The target is a bacterial ester cyclase, or possibly one domain of it, and the binder is a 63-residue miniprotein.

Target sequence: MTNKEIVTQFFMDGYVHLNFNNLLNIIAEDYLDHSPCAARSNKECIDILKNTAANFSNMQIKICDLIEETDKVAVRVLFSCKHTGVIFNIPATNKNIQFEALEIFRISNGKIVESWGYWPDMSIKEQVMS

Starting binder sequence: MFISPSEESLEDLEEILDILRYMKDRGFEADDGDDGDDERYESFQRLIDYAERPVEEYKAALQ

Folding the sequences together gives this model.
Amino acid sequence: MTNKEIVTQFFMDGYVHLNFNNLLNIIAEDYLDHSPCAARSNKECIDILKNTAANFSNMQIKICDLIEETDKVAVRVLFSCKHTGVIFNIPATNKNIQFEALEIFRISNGKIVESWGYWPDMSIKEQVMS
Amino acid sequence: MFISPSEESLEDLEEILDILRYMKDRGFEADDGDDGDDERYESFQRLIDYAERPVEEYKAALQ
């Protein structure tokens, strides 16, 4: 698999298909997430993805930008989903929301070893509260 | 995943911008002049522009 294909599979299996077992093979055991979620392993990353799946349903993605340089892949992803769990202490509203996220992944030996991410939590909160 | 305006959140976004700019600069050094290089440049520019917008919002919120 190319590095771009690994990143694409991460989003498809992690957010759309919810095929978490496949992710154990493409995320390093010592994976380092620089985002506030601060995952420190592939298993912790999967726990975060499972929590997302508990709070949002019908998730679809569009990859808007996908660019590789050296050992890094940068991606801008449009998410469309439904708010079906508790977020920001707000119970499920069943509202459809849409937002873009930006992620950078470092890949080594065919595995994701690091990531840096921006998710627009303020926009997400405003949409569920609207 | 749940970010509110803070100095720490601003630092995280600035790190992303630094990495994006570094990636863009390395890609430019390897430029061989084909049409694909224009698309890469525009893609990096879109990513950088996207990250710069919330930086301005967070700076305003911290004042």

The site centers on target strands bearing hydrophobic Ile67, Leu102, Ile104, Trp116 and Tyr118 among charged Asp65, Glu69, Arg76 and Glu100. The binder lays two helices across them, while its N-terminal loop reaches toward the target's Phe88 and Asp121. All structures and outcomes here are computed rather than measured, so real binding may differ. Each step makes substitutions in the best binder so far, called the reference.

## Step 1

The binder's Ile19 goes to Met and Tyr50 to Asp. Ile19 rests on the target's Lys72, Ile104 and Trp116; Tyr50 lies against Arg76, Glu100, Leu102 and Tyr118 and hydrogen-bonds to the Glu100 backbone. The variant ranks far worse, with no reliable placement on the target. Replacing a ring with a carboxylate near Glu100 may be costly, though Met19 could also contribute.

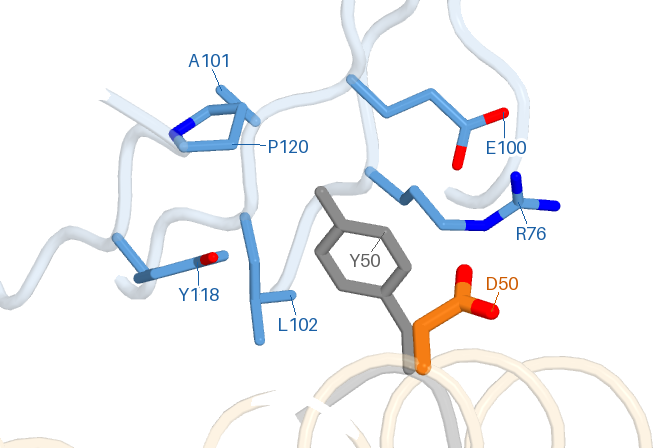
Tyr50 to Asp, overlaid on the earlier pose near Arg76, Glu100 and Leu102, with the old side chain gray, the new orange and target residues blue. Dashes in these pictures mark polar contacts in a single prediction; only those that persist from model to model count as bonds in the text.

## Step 2

Leu13, against the target's Tyr118, becomes Glu, and Phe44, against the target's Ile67, becomes Trp. The modelled interface deteriorates. Both keep their partners, but the binder's Phe2 loses its backbone hydrogen bond to Asp121. Charge beside an aromatic ring or extra bulk beside Ile67 could be responsible.

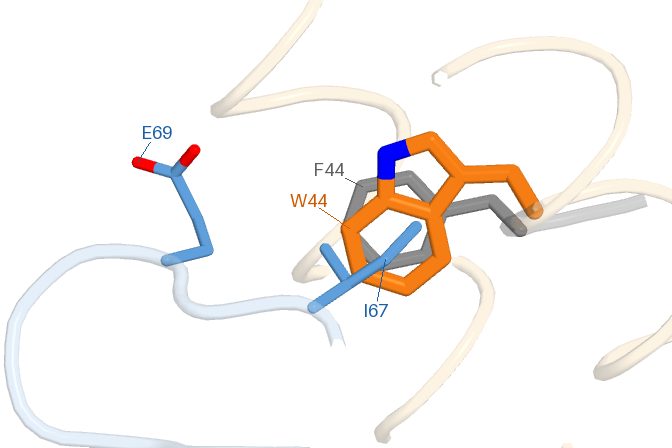
Phe44 to Trp, with target Ile67 and Glu69.

## Step 3

This step changes Asp12 to Asn and Leu20 to Glu. Asp12 grazes the target's His34 and Pro36, and Leu20 contacts its Ile104. The pair comes out far behind in the prediction, and the model cannot settle on a binding position. Burying a charge against hydrophobic Ile104 is the likelier cause.

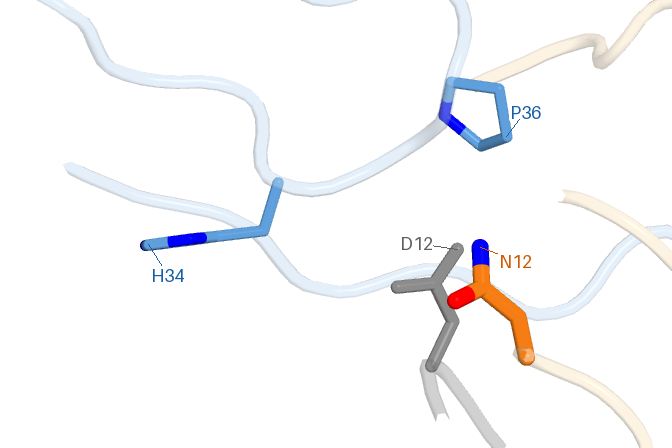
Asp12 to Asn, with target His34 and Pro36.

## Step 4

Leu47 to Val is paired with Ala51 to Glu. Leu47 touches the target's Asp65, Arg76 and Leu102, while Ala51 only brushes Leu102. By the model, this variant is much less likely to bind. The binder shifts: Val47 trades Asp65 for Glu100, Glu51 meets Tyr118 and Pro120, and Phe2 loses Phe88 and its hydrogen bond to Asp121. Shrinking one side chain while enlarging its neighbor may unseat the helix.

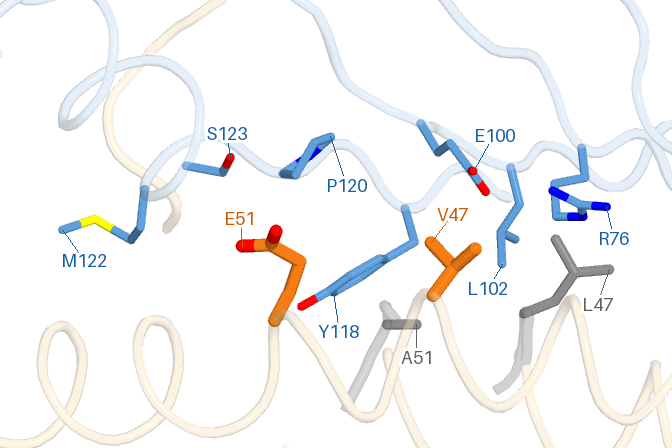
Leu47 to Val and Ala51 to Glu near target Leu102 and Tyr118, with the old binder overlaid on the new pose.

## Step 5

Ile19, on the target's Lys72, Ile104 and Trp116, becomes Trp, and Phe44, on its Ile67, becomes Met. The result ranks far worse, and no dependable complex emerges. Trp may be too large for this space, although its effect cannot be separated from that of Met44.

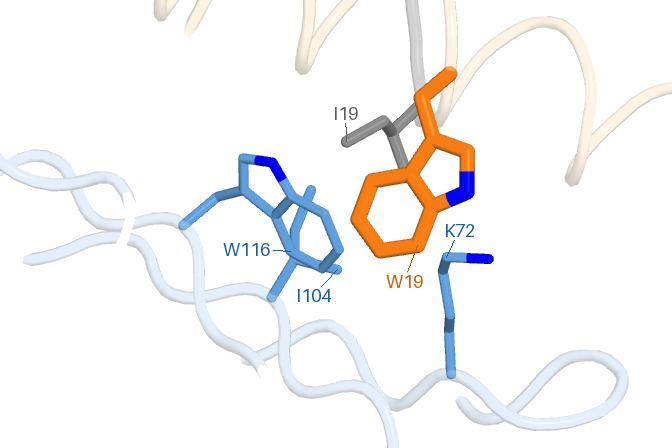
Ile19 to Trp, overlaid on the earlier pose with target Lys72, Ile104 and Trp116.

## Step 6

The substitution is Phe2 to Thr. Phe2 contacts the target's Phe88 and Asp121, with a backbone hydrogen bond to the latter. The modelled interface improves, and Thr2 is carried forward. It touches the target's Ile48 instead, while the binder's Glu8 gains Pro36, Ser9 hydrogen-bonds to Asp121, and Glu57 reaches Met122. Although the binder's Leu47 and Tyr50 lose some packing, the smaller residue seems to let the N-terminal region settle more favorably.

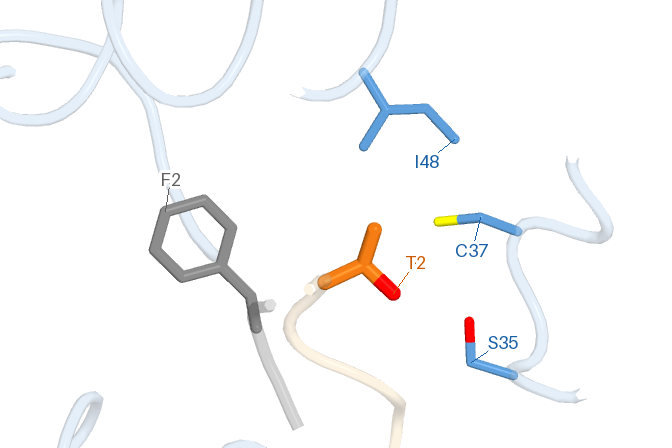
Phe2 to Thr near target Ser35, Cys37 and Ile48, with the old binder overlaid on the new pose.

## Step 7

Met1 changes to Gln and Tyr50 to Glu. Met1 lightly touches several target residues, including Tyr15 and Glu103; Tyr50 contacts Arg76, Glu100 and Leu102. The combination is predicted to destabilize the complex greatly. Gln1 finds no lasting partner, and Glu50 keeps only Arg76 while sitting near the negative Glu100. Repulsion would fit step 1 too, though neither step isolates it.

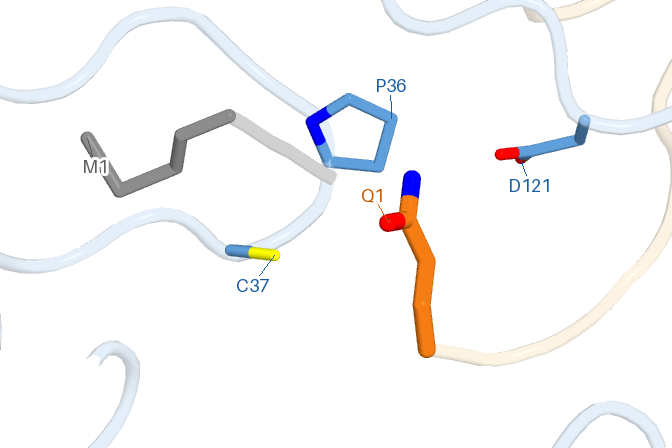
Met1 to Gln near target Pro36, Cys37 and Asp121, with the old binder overlaid on the new pose.

## Step 8

Leu47, now on the target's Asp65 and Arg76, becomes Ile, and Tyr58 becomes Val. Tyr58 hydrogen-bonds to the target's Tyr118 and Asp121 and lies against both and Met122. The variant falls far behind in the prediction. Ile47 exchanges Arg76 for Ile67, Ala74 and Leu102, but Val58 has no persistent contact, and the binder's Ser9 loses its bond to Asp121. Val is probably too short to replace Tyr, and the branched Ile may add to the cost.

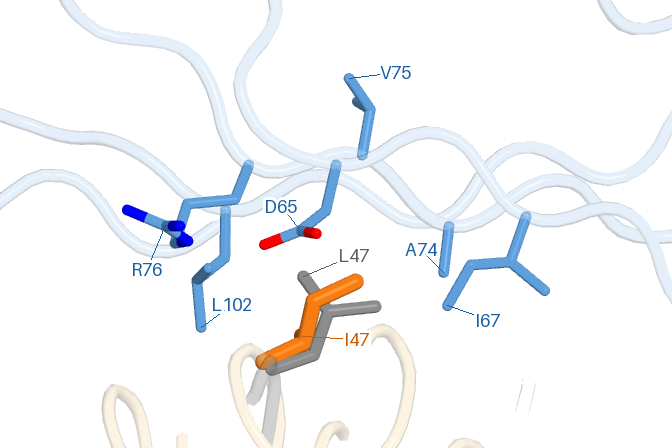
Leu47 to Ile, with target Asp65, Ile67, Arg76 and Leu102.

## Step 9

Tyr58 to Asn alters only the residue that bridges the target's Tyr118, Asp121 and Met122. The design ranks worse. Asn58 makes no stable contact, and the binder's Ser9, Ile16 and Glu57 each lose an interaction, despite gains elsewhere. Hydrogen-bonding ability is apparently insufficient without the reach of the ring.

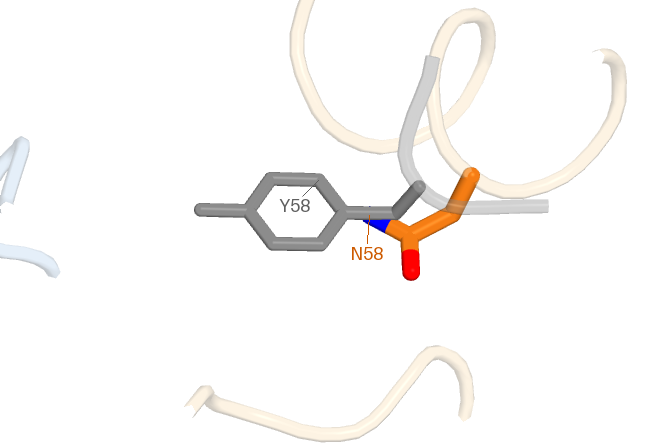
Tyr58 to Asn, with the old binder overlaid on the new pose and no target residue close enough to draw.

## Step 10

Ile3, nestled among the target's Phe56, Phe88, Trp119, Asp121 and Ile124, becomes Leu. The model finds binding less likely. Of those partners, Leu3 keeps only Phe88, and the binder's Met1 and Thr2 move onto Asp121. Since Ile and Leu are isomers, this pocket seems to select for shape as well as hydrophobicity.

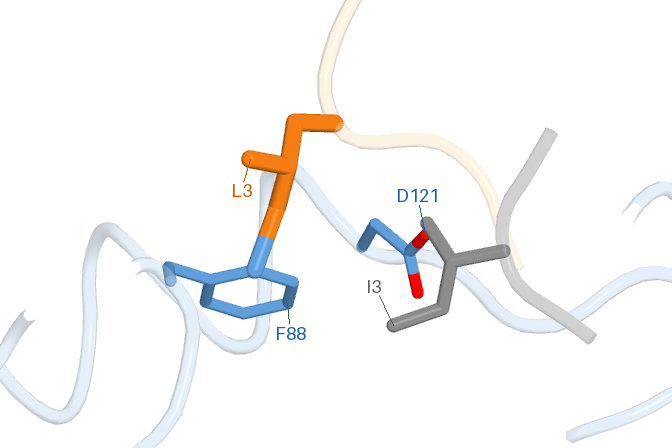
Ile3 to Leu near target Phe88 and Asp121, with the old binder overlaid on the new pose.

## Step 11

Ser9 goes to Tyr. The serine touches the target's Tyr118 and hydrogen-bonds to Asp121. This substitution comes out behind in the prediction. Tyr9 keeps the bond and reaches Pro36, but the binder's Tyr58 loses its hold on Tyr118. The added ring may crowd a corner that both helices share.

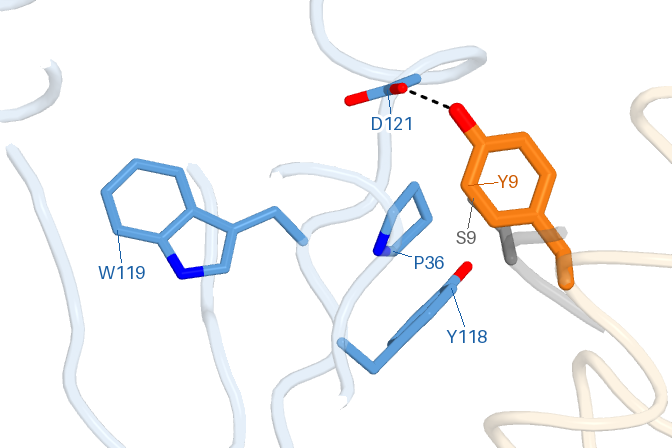
Ser9 to Tyr, with target Pro36, Tyr118 and Asp121.

## Step 12

Leu13 to Gln accompanies Tyr58 to Phe. Both original residues contact the target's Tyr118, and Tyr58 also engages Asp121 and Met122. The modelled interface deteriorates. Gln13 stays on Tyr118, whereas Phe58 makes no consistent contact. The tyrosine hydroxyl may be what holds the ring in place, though Gln13 could share responsibility.

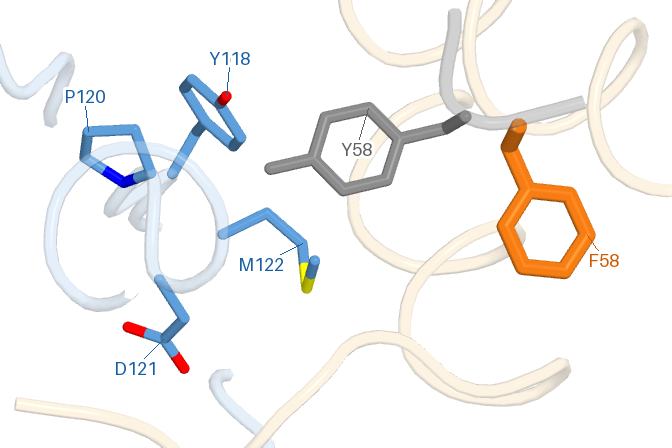
Tyr58 to Phe, with target Tyr118, Asp121 and Met122.

## Step 13

Met1 becomes Gly and Tyr50 becomes His. Met1 sits loosely near the target's Tyr15 and Glu103, and Tyr50 spans Arg76, Glu100 and Leu102. The pair is predicted to stabilize the complex and becomes the reference. The Gly1 backbone hydrogen-bonds to Tyr15 and Glu103, His50 keeps only Arg76, and the binder's Met23 gains Ala74. Gly may let the terminus tuck in, while His retains a ring without negative charge; their separate contributions are unknown.

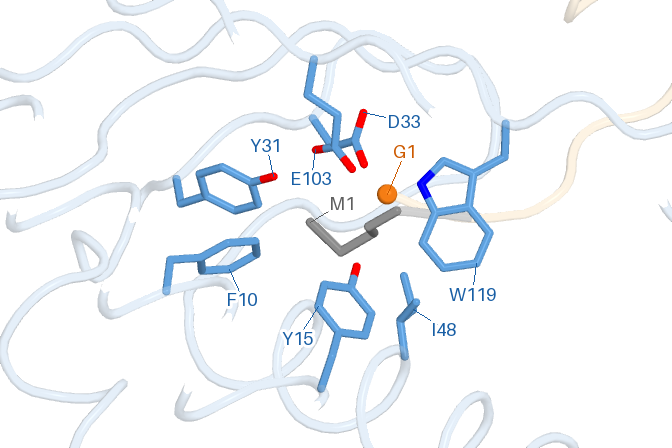
Met1 to Gly, with target Tyr15, Glu103 and Trp119.

## Step 14

Asp12 to Asn is made alone, at a position now skimming the target's Ser35 and Gly117. The variant ranks worse. Asn12 touches Pro36 and hydrogen-bonds to the Gly117 backbone, but the binder's Gly1 loses its bond to Tyr15, and Ile3 leaves Phe56 and Phe88. The local gain seems to come at the expense of the N-terminal anchor.

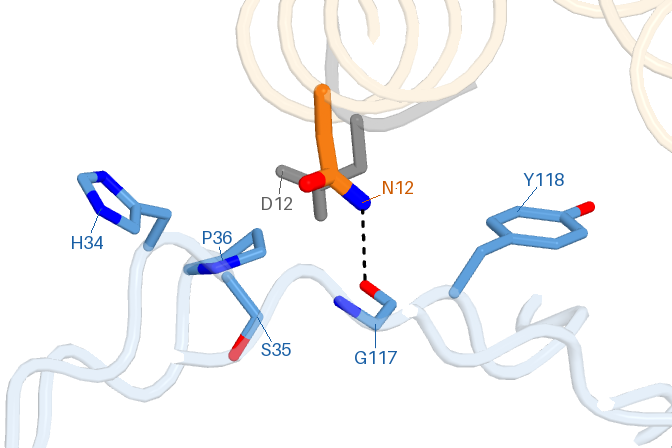
Asp12 to Asn, with target Ser35, Pro36 and Gly117.

## Step 15

Ser43, which hydrogen-bonds to the target's Asp65, becomes Ile. The prediction is essentially unchanged, and the reference keeps Ser. Ile43 lies against Asp65 and Ile67, so new packing plausibly offsets the lost bond.

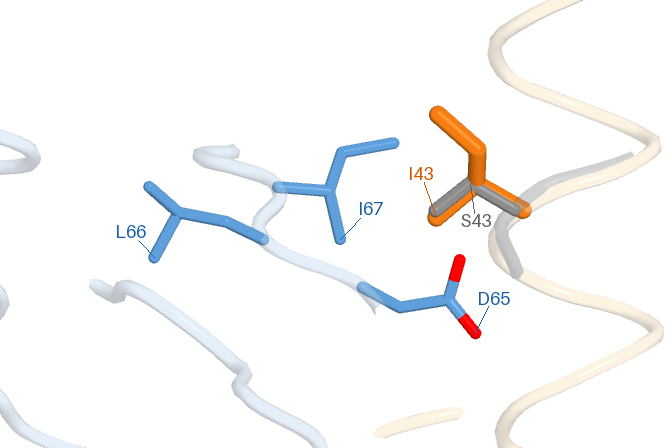
Ser43 to Ile, with target Asp65, Leu66 and Ile67.

## Step 16

Gly36, which has no regular contact with the target, changes to Glu. The variant ranks about level, and Gly stays. Glu36 also lies clear of the target, which probably explains the tolerance.

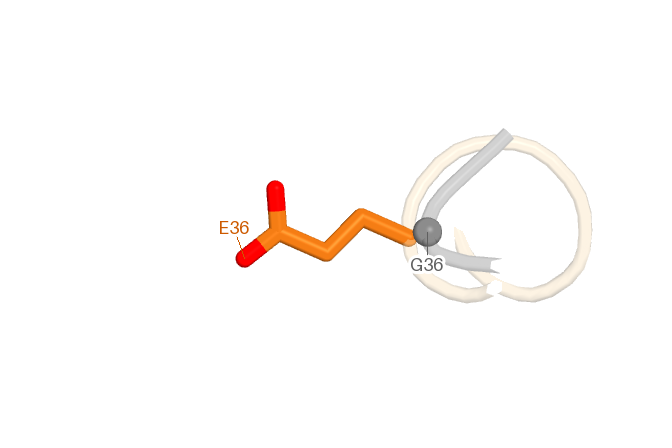
Gly36 to Glu, with no target residue close enough to draw.

## The resulting design

The best design comes from step 13 and combines Met1 to Gly, Phe2 to Thr and Tyr50 to His. It ranks far better than the start, with a confidently predicted interface.

Final binder sequence: GTISPSEESLEDLEEILDILRYMKDRGFEADDGDDGDDERYESFQRLIDHAERPVEEYKAALQ

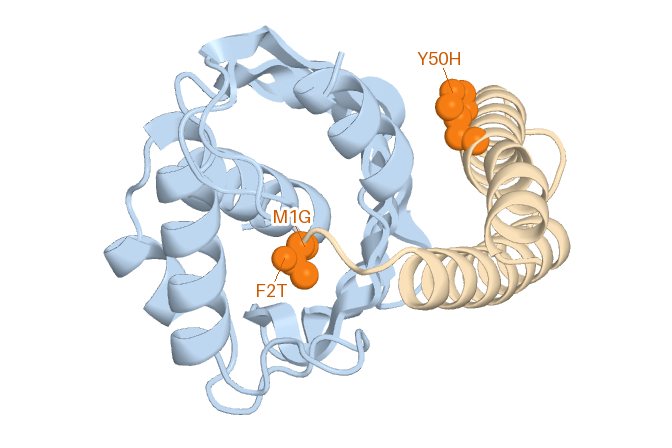
The final complex, with the target pale blue, the binder pale orange and the substituted side chains as orange spheres.

## What the target favors

The predictions favor small residues at binder positions 1 and 2, followed by Ile3 in the pocket by the target's Phe56 and Phe88. Around the target's Tyr118 and Asp121, they favor a small hydrogen-bonding Ser9 and the long, hydroxyl-bearing Tyr58, with Asp rather than Asn at nearby position 12.

The binder's Leu13, Ile16, Ile19, Leu20, Phe44 and Leu47 cover the target's strands. Keeping them hydrophobic and similar in shape appears safest, although the evidence comes from paired substitutions and Ile16 is untested. The binder's Arg40 and Arg46, also untested, form salt bridges with the target's Glu69 and Asp65. Position 50 accommodates Tyr or His beside the target's Arg76, and positions 36 and 43 tolerate the changes tried.

The predictions argue against acidic residues at binder positions 20 and 50, bulk at 9 and 19, and new contacts that displace the N-terminal loop or Tyr58.